# Editing a minibinder against a protein tyrosine phosphatase

The target was a protein tyrosine phosphatase, an enzyme that removes phosphate from tyrosine side chains. The site combined loops rich in aromatic residues with a helical patch where alanines sat among charged neighbours.

Target sequence: MTRVAICFVCLGNICRSPTAEGVMRHQVDAAGLADHIEIDSAGTGDWHVGEPPDTRAQAAARTRGYDLSTLRARQVSADDFERFDLLLAMDEANLAELRRRCPSAHRDKVRLLMEFAPDATETEVADPYFGGAQGFEQVLDQVERACEGLLDTLRARIAR

Starting 65-residue minibinder: QEKLSRKEFDRRLKELENKYKKLYKKERKVMYQDDEEGLKKAEKRYKELQKEQIELIKREPDDDN

Modelled complex:
């Protein structure tokens, strides 16, 4: 049964957070934890709701074996703060907006994703939308590292 | 004196959201294909909006009901 629920959050839910969802899904499945860890993603903005991930994000993920094609953008809702144990912001602007919307009782659920990356020197996953071609590869590199650390943390929580 | 009224905060937040929407609409990837300077300009503008957002949020009036 589900023991932990997590949600990755960026601005539009078409580049960074769906990539993180796909990567985490892969790692959770490989660890045999699919029945214990619920994974979702959302955006703080609403102008991409219903859209699939950015085609550049999908292409970069696909070369590493991740299929994002079934994901659709949605906006963070009030229920998300109750439903999820962690909401994982990609950058400081995402974090600030989530904390602004978050009830005070749940504020400790909202964390930067890169907090979980072992030995990371970067604190943010930058939005690749307006960046050069390497931005999507950098997102994947950062997210893979952070999700490994996040999975280790969640595994320990599930084991008690 | 940093807090805004609820009305003024909501107005500014809506304007900020519109600035993001306009940036995505006007600076679509297609418009900047093969235009490195255009992409750098859009990225700079995006980072400016992120800073504006963080500073605006600090000025939200307290929920004191």

The binder's two helices met the target's loops around Leu11, Trp47, Tyr129 and Phe130, and helix 2 continued along the target from Asp91 to Arg100. All structures and binding effects here were a prediction model's estimates, not measurements. In each round, a script edited the best design so far, the incumbent.

## Helix 1 and the aromatic loops

Round 1 tried E27G+R28K in helix 1. Glu27 had rested against the target's Phe130, while Arg28 had no steady partner. The pair was predicted to benefit binding and was carried forward. Gly27 only grazed Phe130, Lys28 brushed the target's Tyr129, and the binder's Glu43 settled against Phe130. These contacts did not clearly explain the gain.

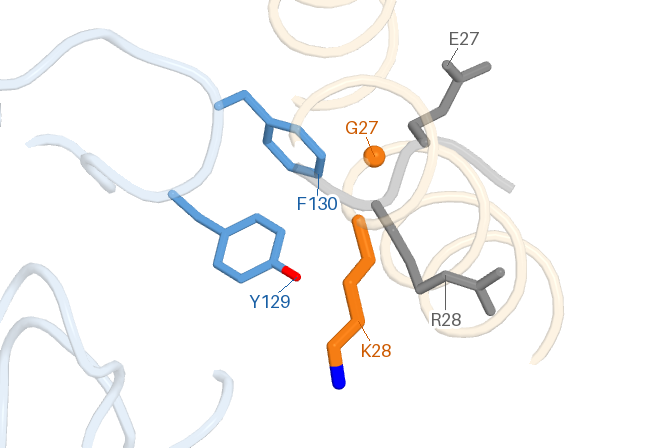
E27G+R28K beside target Tyr129 and Phe130, with old side chains gray, new ones orange and target residues blue. Here and below, any dashes link polar atoms that lie close in one sampled model; the discussion ignores those that don't recur across predictions.

Round 2 tried Y24F+M31V. Tyr24 had touched the target's Leu11, Trp47, Tyr129 and Phe130 and hydrogen-bonded to Asp127; Met31 had touched its Arg56, Tyr129 and Phe130. In the model, this design appeared better at binding, and it became the incumbent. Both new residues kept their packing partners, though the hydrogen bond disappeared and the binder's Glu43 eased off Phe130. A plain ring may have suited these greasy surroundings, or compact valine may have been easier to hold still than methionine.

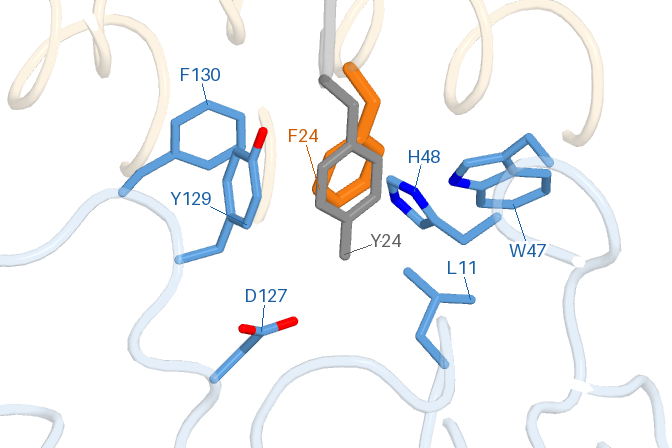
Y24F among target Leu11, Trp47, Asp127, Tyr129 and Phe130.

## The helical patch and the loop cluster

Round 3 tried E43K+E60V. Glu43 in helix 2 had skimmed the target's Phe130, and Glu60, in the binder's tail, had formed a salt bridge with target Arg100. Following these edits, predicted binding was about as strong as before, so the incumbent stayed. Lys43 remained peripheral, and Val60 leaned on Arg100 without the charge pairing, suggesting that the bridge contributed little.

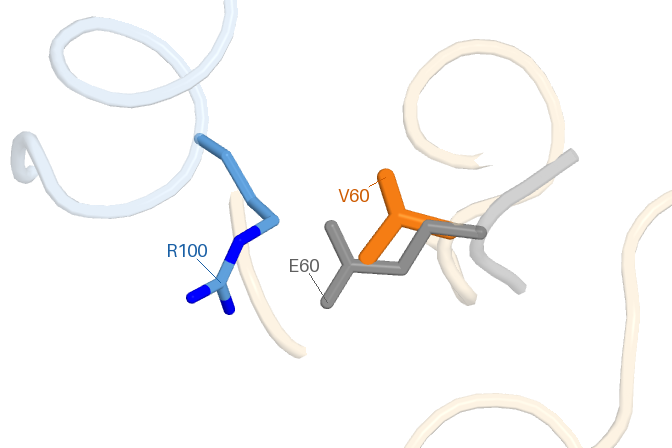
E60V beside target Arg100.

Round 4 tried Y20V+I54W. Tyr20 in helix 1 had covered the target's Leu11 and Trp47, and Ile54 in helix 2 its Glu92 and Ala93. Put simply, the binder was expected to stick far less tightly. Val20 reached only Trp47 and Trp54 only Glu92, while the binder's Gln50 and Ile57 lost packing along the helical patch. Valine may have left a gap, and bulky tryptophan may have wedged the helices apart.

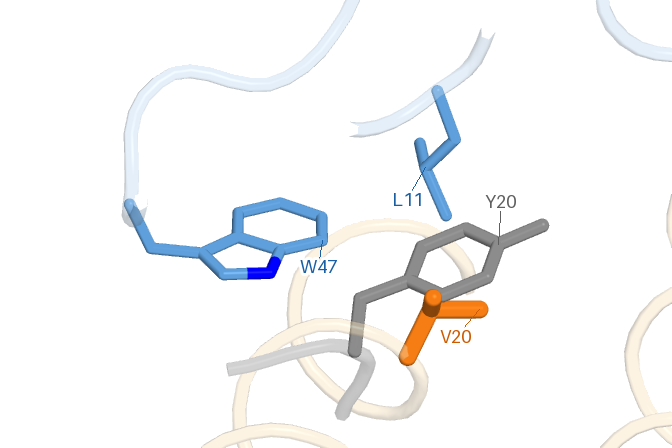
Y20V beside target Leu11 and Trp47.

Round 5 tried L23I+A42F, changing a residue on each helix that had touched the target's Phe130. For predicted binding, the pair was inconsequential, and it was not kept. Ile23 and Phe42 both still met the ring, which apparently accepted different hydrophobic shapes here.

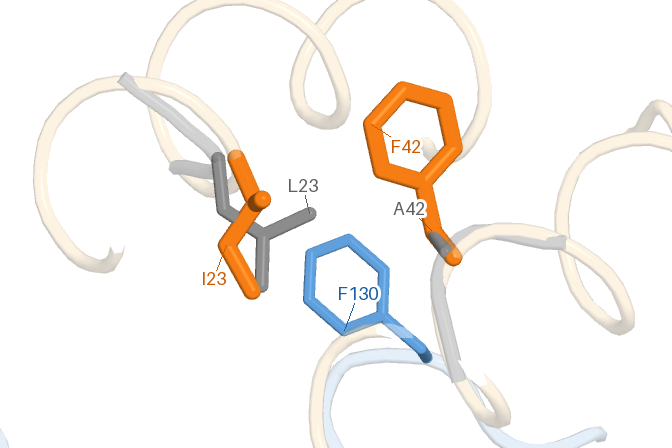
L23I+A42F around target Phe130.

Round 6 tried F24W+I54V. Phe24 had nestled among the target's Leu11, Trp47, Tyr129 and Phe130, and Ile54 against its Glu92 and Ala93. The edits seemed to hurt modelled binding. Trp24 lost Leu11 and Phe130, Val54 lost Glu92, and the binder's Lys21 lost its salt bridge to target Asp46. Tryptophan was perhaps too large for its niche, or valine too short.

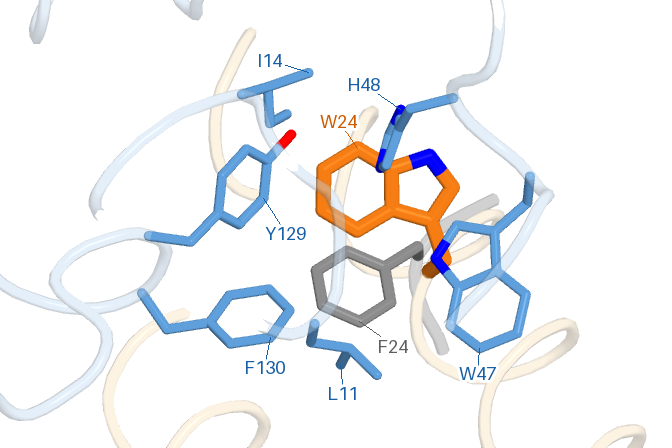
F24W among target Leu11, Trp47, Tyr129 and Phe130.

Round 7 tried A42G+Q50N in helix 2. Ala42 had touched the target's Phe130; Gln50 had hydrogen-bonded to its Asp91 and rested on Ala93. The pair was predicted to be detrimental to binding. Asn50 kept Ala93 but missed Asp91, and the binder's Gly42 and Val31 had little hold on Phe130, although its Tyr46 gained a hydrogen bond to target Arg16. Either the shorter amide or the thinner packing could have been responsible.

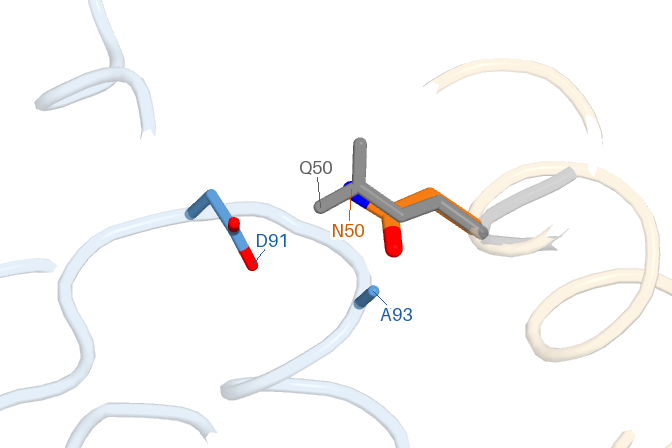
Q50N beside target Asp91 and Ala93.

## The rim, from Arg100 to Arg56

Round 8 tried L13I+E43T. Leu13 in helix 1 had just reached the target's Arg100, as Glu43 had its Phe130. In the model, binding appeared no better or worse, and the incumbent stayed. Both replacements remained marginal, probably explaining the tolerance. A new hydrogen bond from binder Gln53 to target Glu97 brought no evident gain.

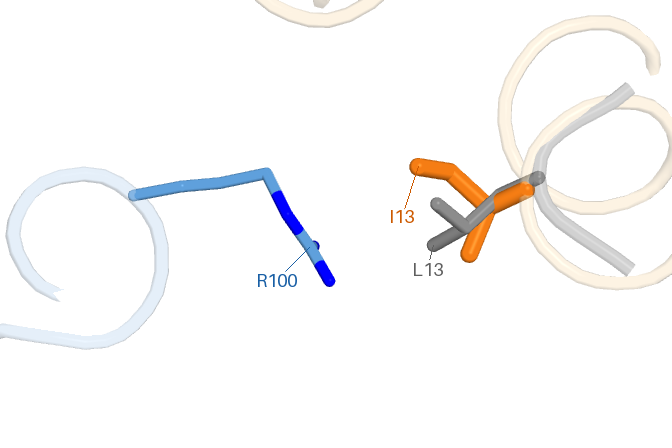
L13I beside target Arg100.

Round 9 tried K21Y+L39Y. Lys21 in helix 1 had paired with the target's Asp46 and lain against Trp47; Leu39 in helix 2 had touched its Phe130. Following these edits, the binder was predicted to bind more weakly. Tyr21 lost the salt bridge and scarcely met Trp47. Tyr39 kept Phe130 and hydrogen-bonded to target Arg56, but the binder's Val31 and Tyr46 slipped off Phe130. The losses presumably outweighed the new bond.

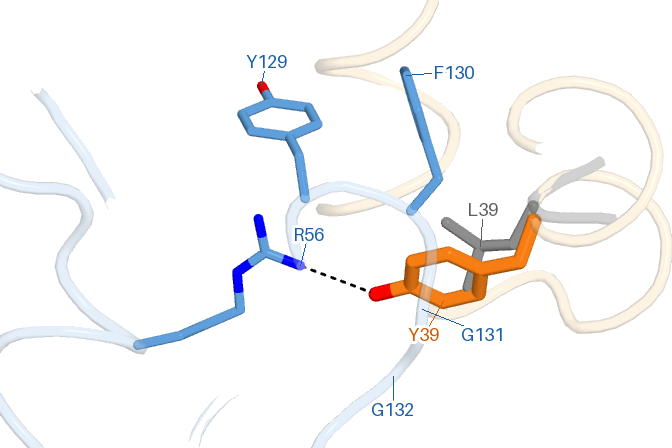
L39Y near target Arg56, Tyr129 and Phe130.

Round 10 tried V31M+L39F. Val31 had touched the target's Arg56, Tyr129 and Phe130, sharing that last ring with Leu39. In short, the modelled binder stuck less tightly. Phe39 held Phe130 and the binder's Glu43 moved against it, but Met31 retained only Arg56 and Tyr129. Since methionine had reached Phe130 earlier, a ring at binder position 39 may have crowded it out, echoing round 9.

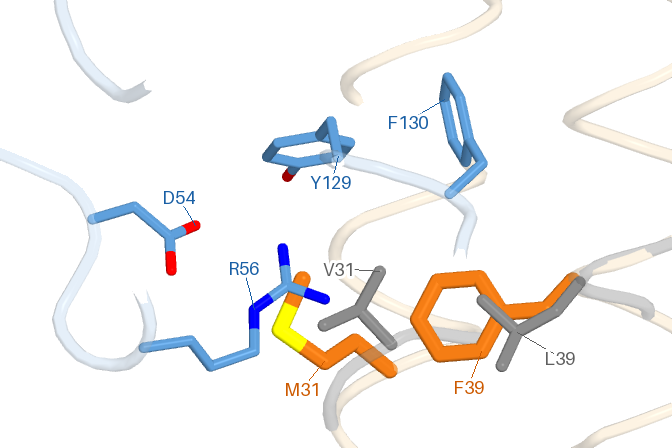
V31M+L39F near target Arg56, Tyr129 and Phe130.

## The Trp47 loop and the helical patch

Round 11 tried Y20F+I54Y. Tyr20 had lain against the target's Leu11 and Trp47, and Ile54 against its Glu92 and Ala93. For computed binding, the pair was very harmful. Phe20 kept both partners, but Tyr54 shifted to target Ala96, and the binder's Gln50 lost target Asp91 and Ala93. As in round 4, bulk at position 54 was a likely cause, though Tyr20's missing hydroxyl could also have mattered.

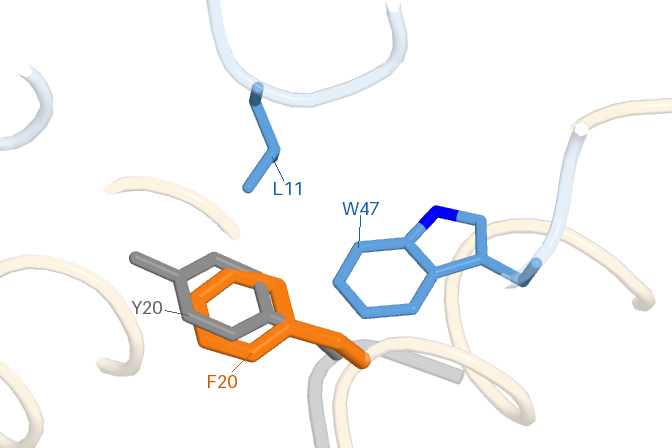
Y20F beside target Leu11 and Trp47.

Round 12 tried F9L+E60R. Phe9 in helix 1 had pressed against the target's Arg100, the salt bridge partner of binder Glu60. The edits were predicted to be neutral for binding and were not kept. Leu9 hardly reached Arg100, and Arg60 left it to sit near the like-charged target Arg107. Binder Glu17 also approached a like charge, target Asp46. New contacts from binder Leu13 to target Arg100 and binder Gln53 to target Glu97 may have compensated.

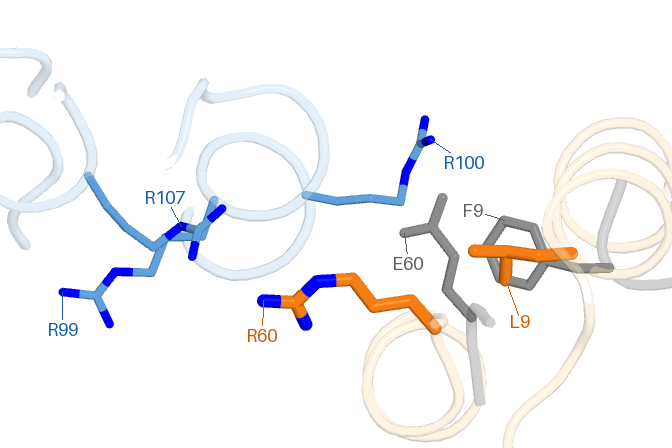
F9L+E60R near target Arg99, Arg100 and Arg107.

Round 13 tried Y20R+E43A. Tyr20 had covered the target's Leu11 and Trp47, while Glu43 had skimmed its Phe130. In the model, the design appeared worse at binding. The replacements kept the same partners, so contacts alone did not explain this. Given the earlier tolerance at position 43, the likelier cause was a flexible, charged arginine replacing a ring on a hydrophobic surface.

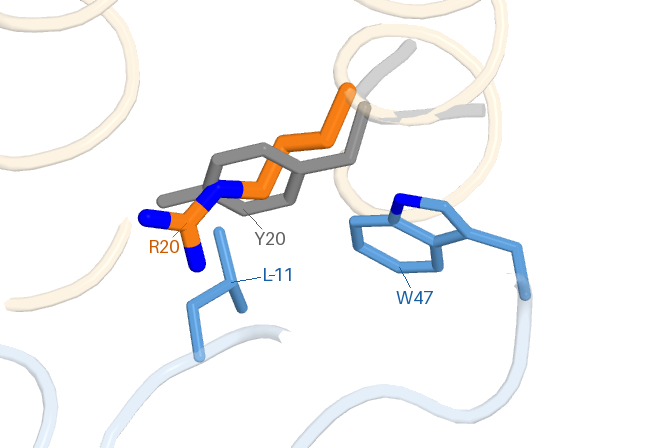
Y20R beside target Leu11 and Trp47.

Round 14 tried K21A+L23Y. Lys21 had engaged the target's Asp46 and Trp47, and Leu23 its Phe130. Afterwards, predicted binding was far weaker. Ala21 kept Trp47 but lost the salt bridge; Tyr23 met Phe130, while the binder's Val31 lost target Tyr129 and Phe130. The missing charge, crowding by tyrosine or both could have accounted for it.

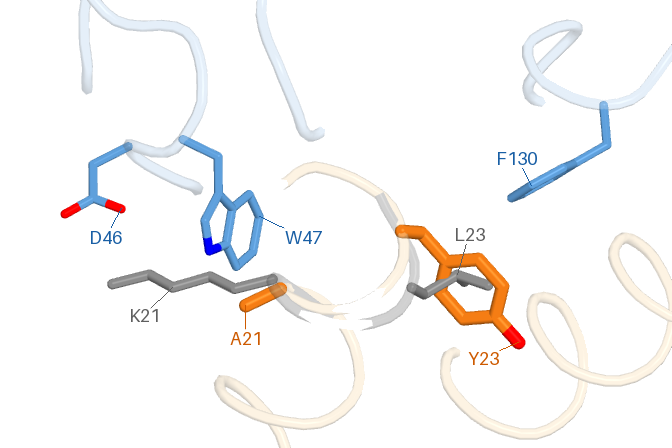
K21A+L23Y near target Asp46, Trp47 and Phe130.

## Along helix 2

Round 15 tried L13V+I54E. Leu13 had grazed the target's Arg100, and Ile54 had rested on its Glu92 and Ala93. Put simply, the binder was expected to stick less tightly. Both replacements kept those contacts, but Glu54 placed an acid beside acidic Glu92, a plausible source of repulsion.

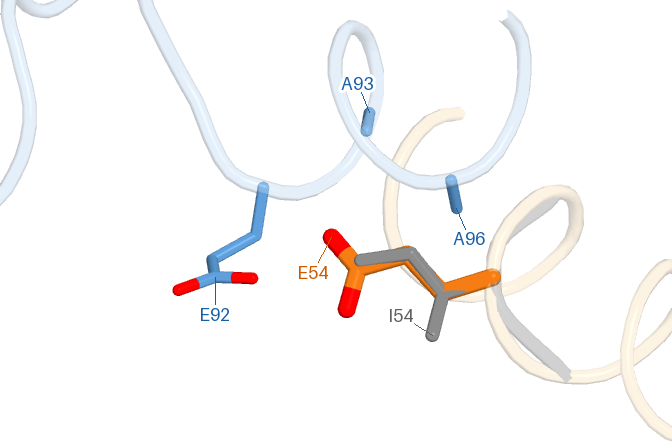
I54E beside target Glu92, Ala93 and Ala96.

Round 16 tried Q50S+I57Q. Gln50 had engaged the target's Asp91 and Ala93, and Ile57 its Ala96, Glu97 and Arg100. For predicted binding, the pair was harmful. Ser50 lost Asp91 and scarcely reached Ala93, while Gln57 kept Ala96 and Arg100 and hydrogen-bonded to Glu97. The binder's Gln53 bonded to Ala93's backbone, and its Glu60 lost the salt bridge. The new polar contacts apparently could not replace what had gone.

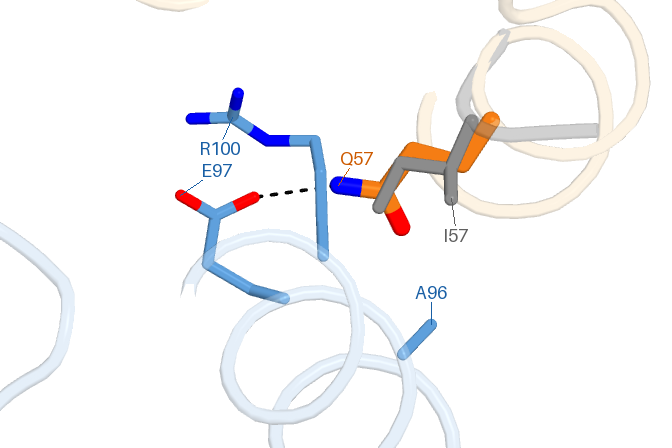
I57Q beside target Ala96, Glu97 and Arg100.

Round 17 tried A42G+D64N. Ala42 had touched the target's Phe130, while Asp64 in the binder's tail had no steady partner. The edits seemed not to matter for modelled binding, and the incumbent stayed. Asn64 remained free, and the changes around target Phe130 and Arg16 repeated those of round 7. That pointed to Q50N as the likely cause of the earlier decline.

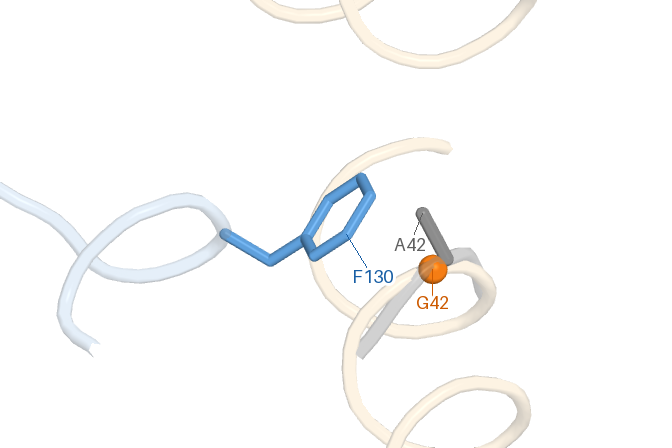
A42G beside target Phe130.

## The whole interface

The best design came from round 2 and carried E27G+R28K+Y24F+M31V. It was predicted to bind far better than the start, with a confidently modelled interface.

Final sequence: QEKLSRKEFDRRLKELENKYKKLFKKGKKVVYQDDEEGLKKAEKRYKELQKEQIELIKREPDDDN

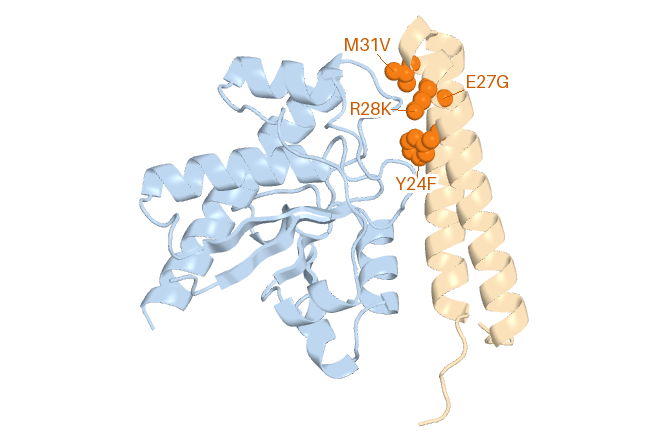
The final complex, with the target pale blue, the binder pale orange and side chains that differ from the start as orange spheres.

The predictions favored a fitted hydrophobic surface against the target's aromatic loops. On the binder, that meant Tyr20 and Phe24 over target Leu11 and Trp47, with aliphatic Leu23, Val31 and Leu39 around target Phe130. Binder Lys21 supplied a positive charge for target Asp46, and every variant losing that bridge fared worse. Binder Tyr46 hydrogen-bonded to target Asp127 but was never edited.

Along the helical patch, they favored the binder's Gln50, long enough to reach target Asp91, and medium-sized hydrophobic Ile54 and Ile57. Binder positions 9, 13, 42, 43, 60 and 64 tolerated the substitutions tried.

Because edits came in pairs, individual preferences remained inferences. With that caution, the predictions favored avoiding large rings or an acid at binder position 54, rings at 23 and 39, tryptophan at 24, shorter side chains at 50, and replacements for Tyr20 or Lys21.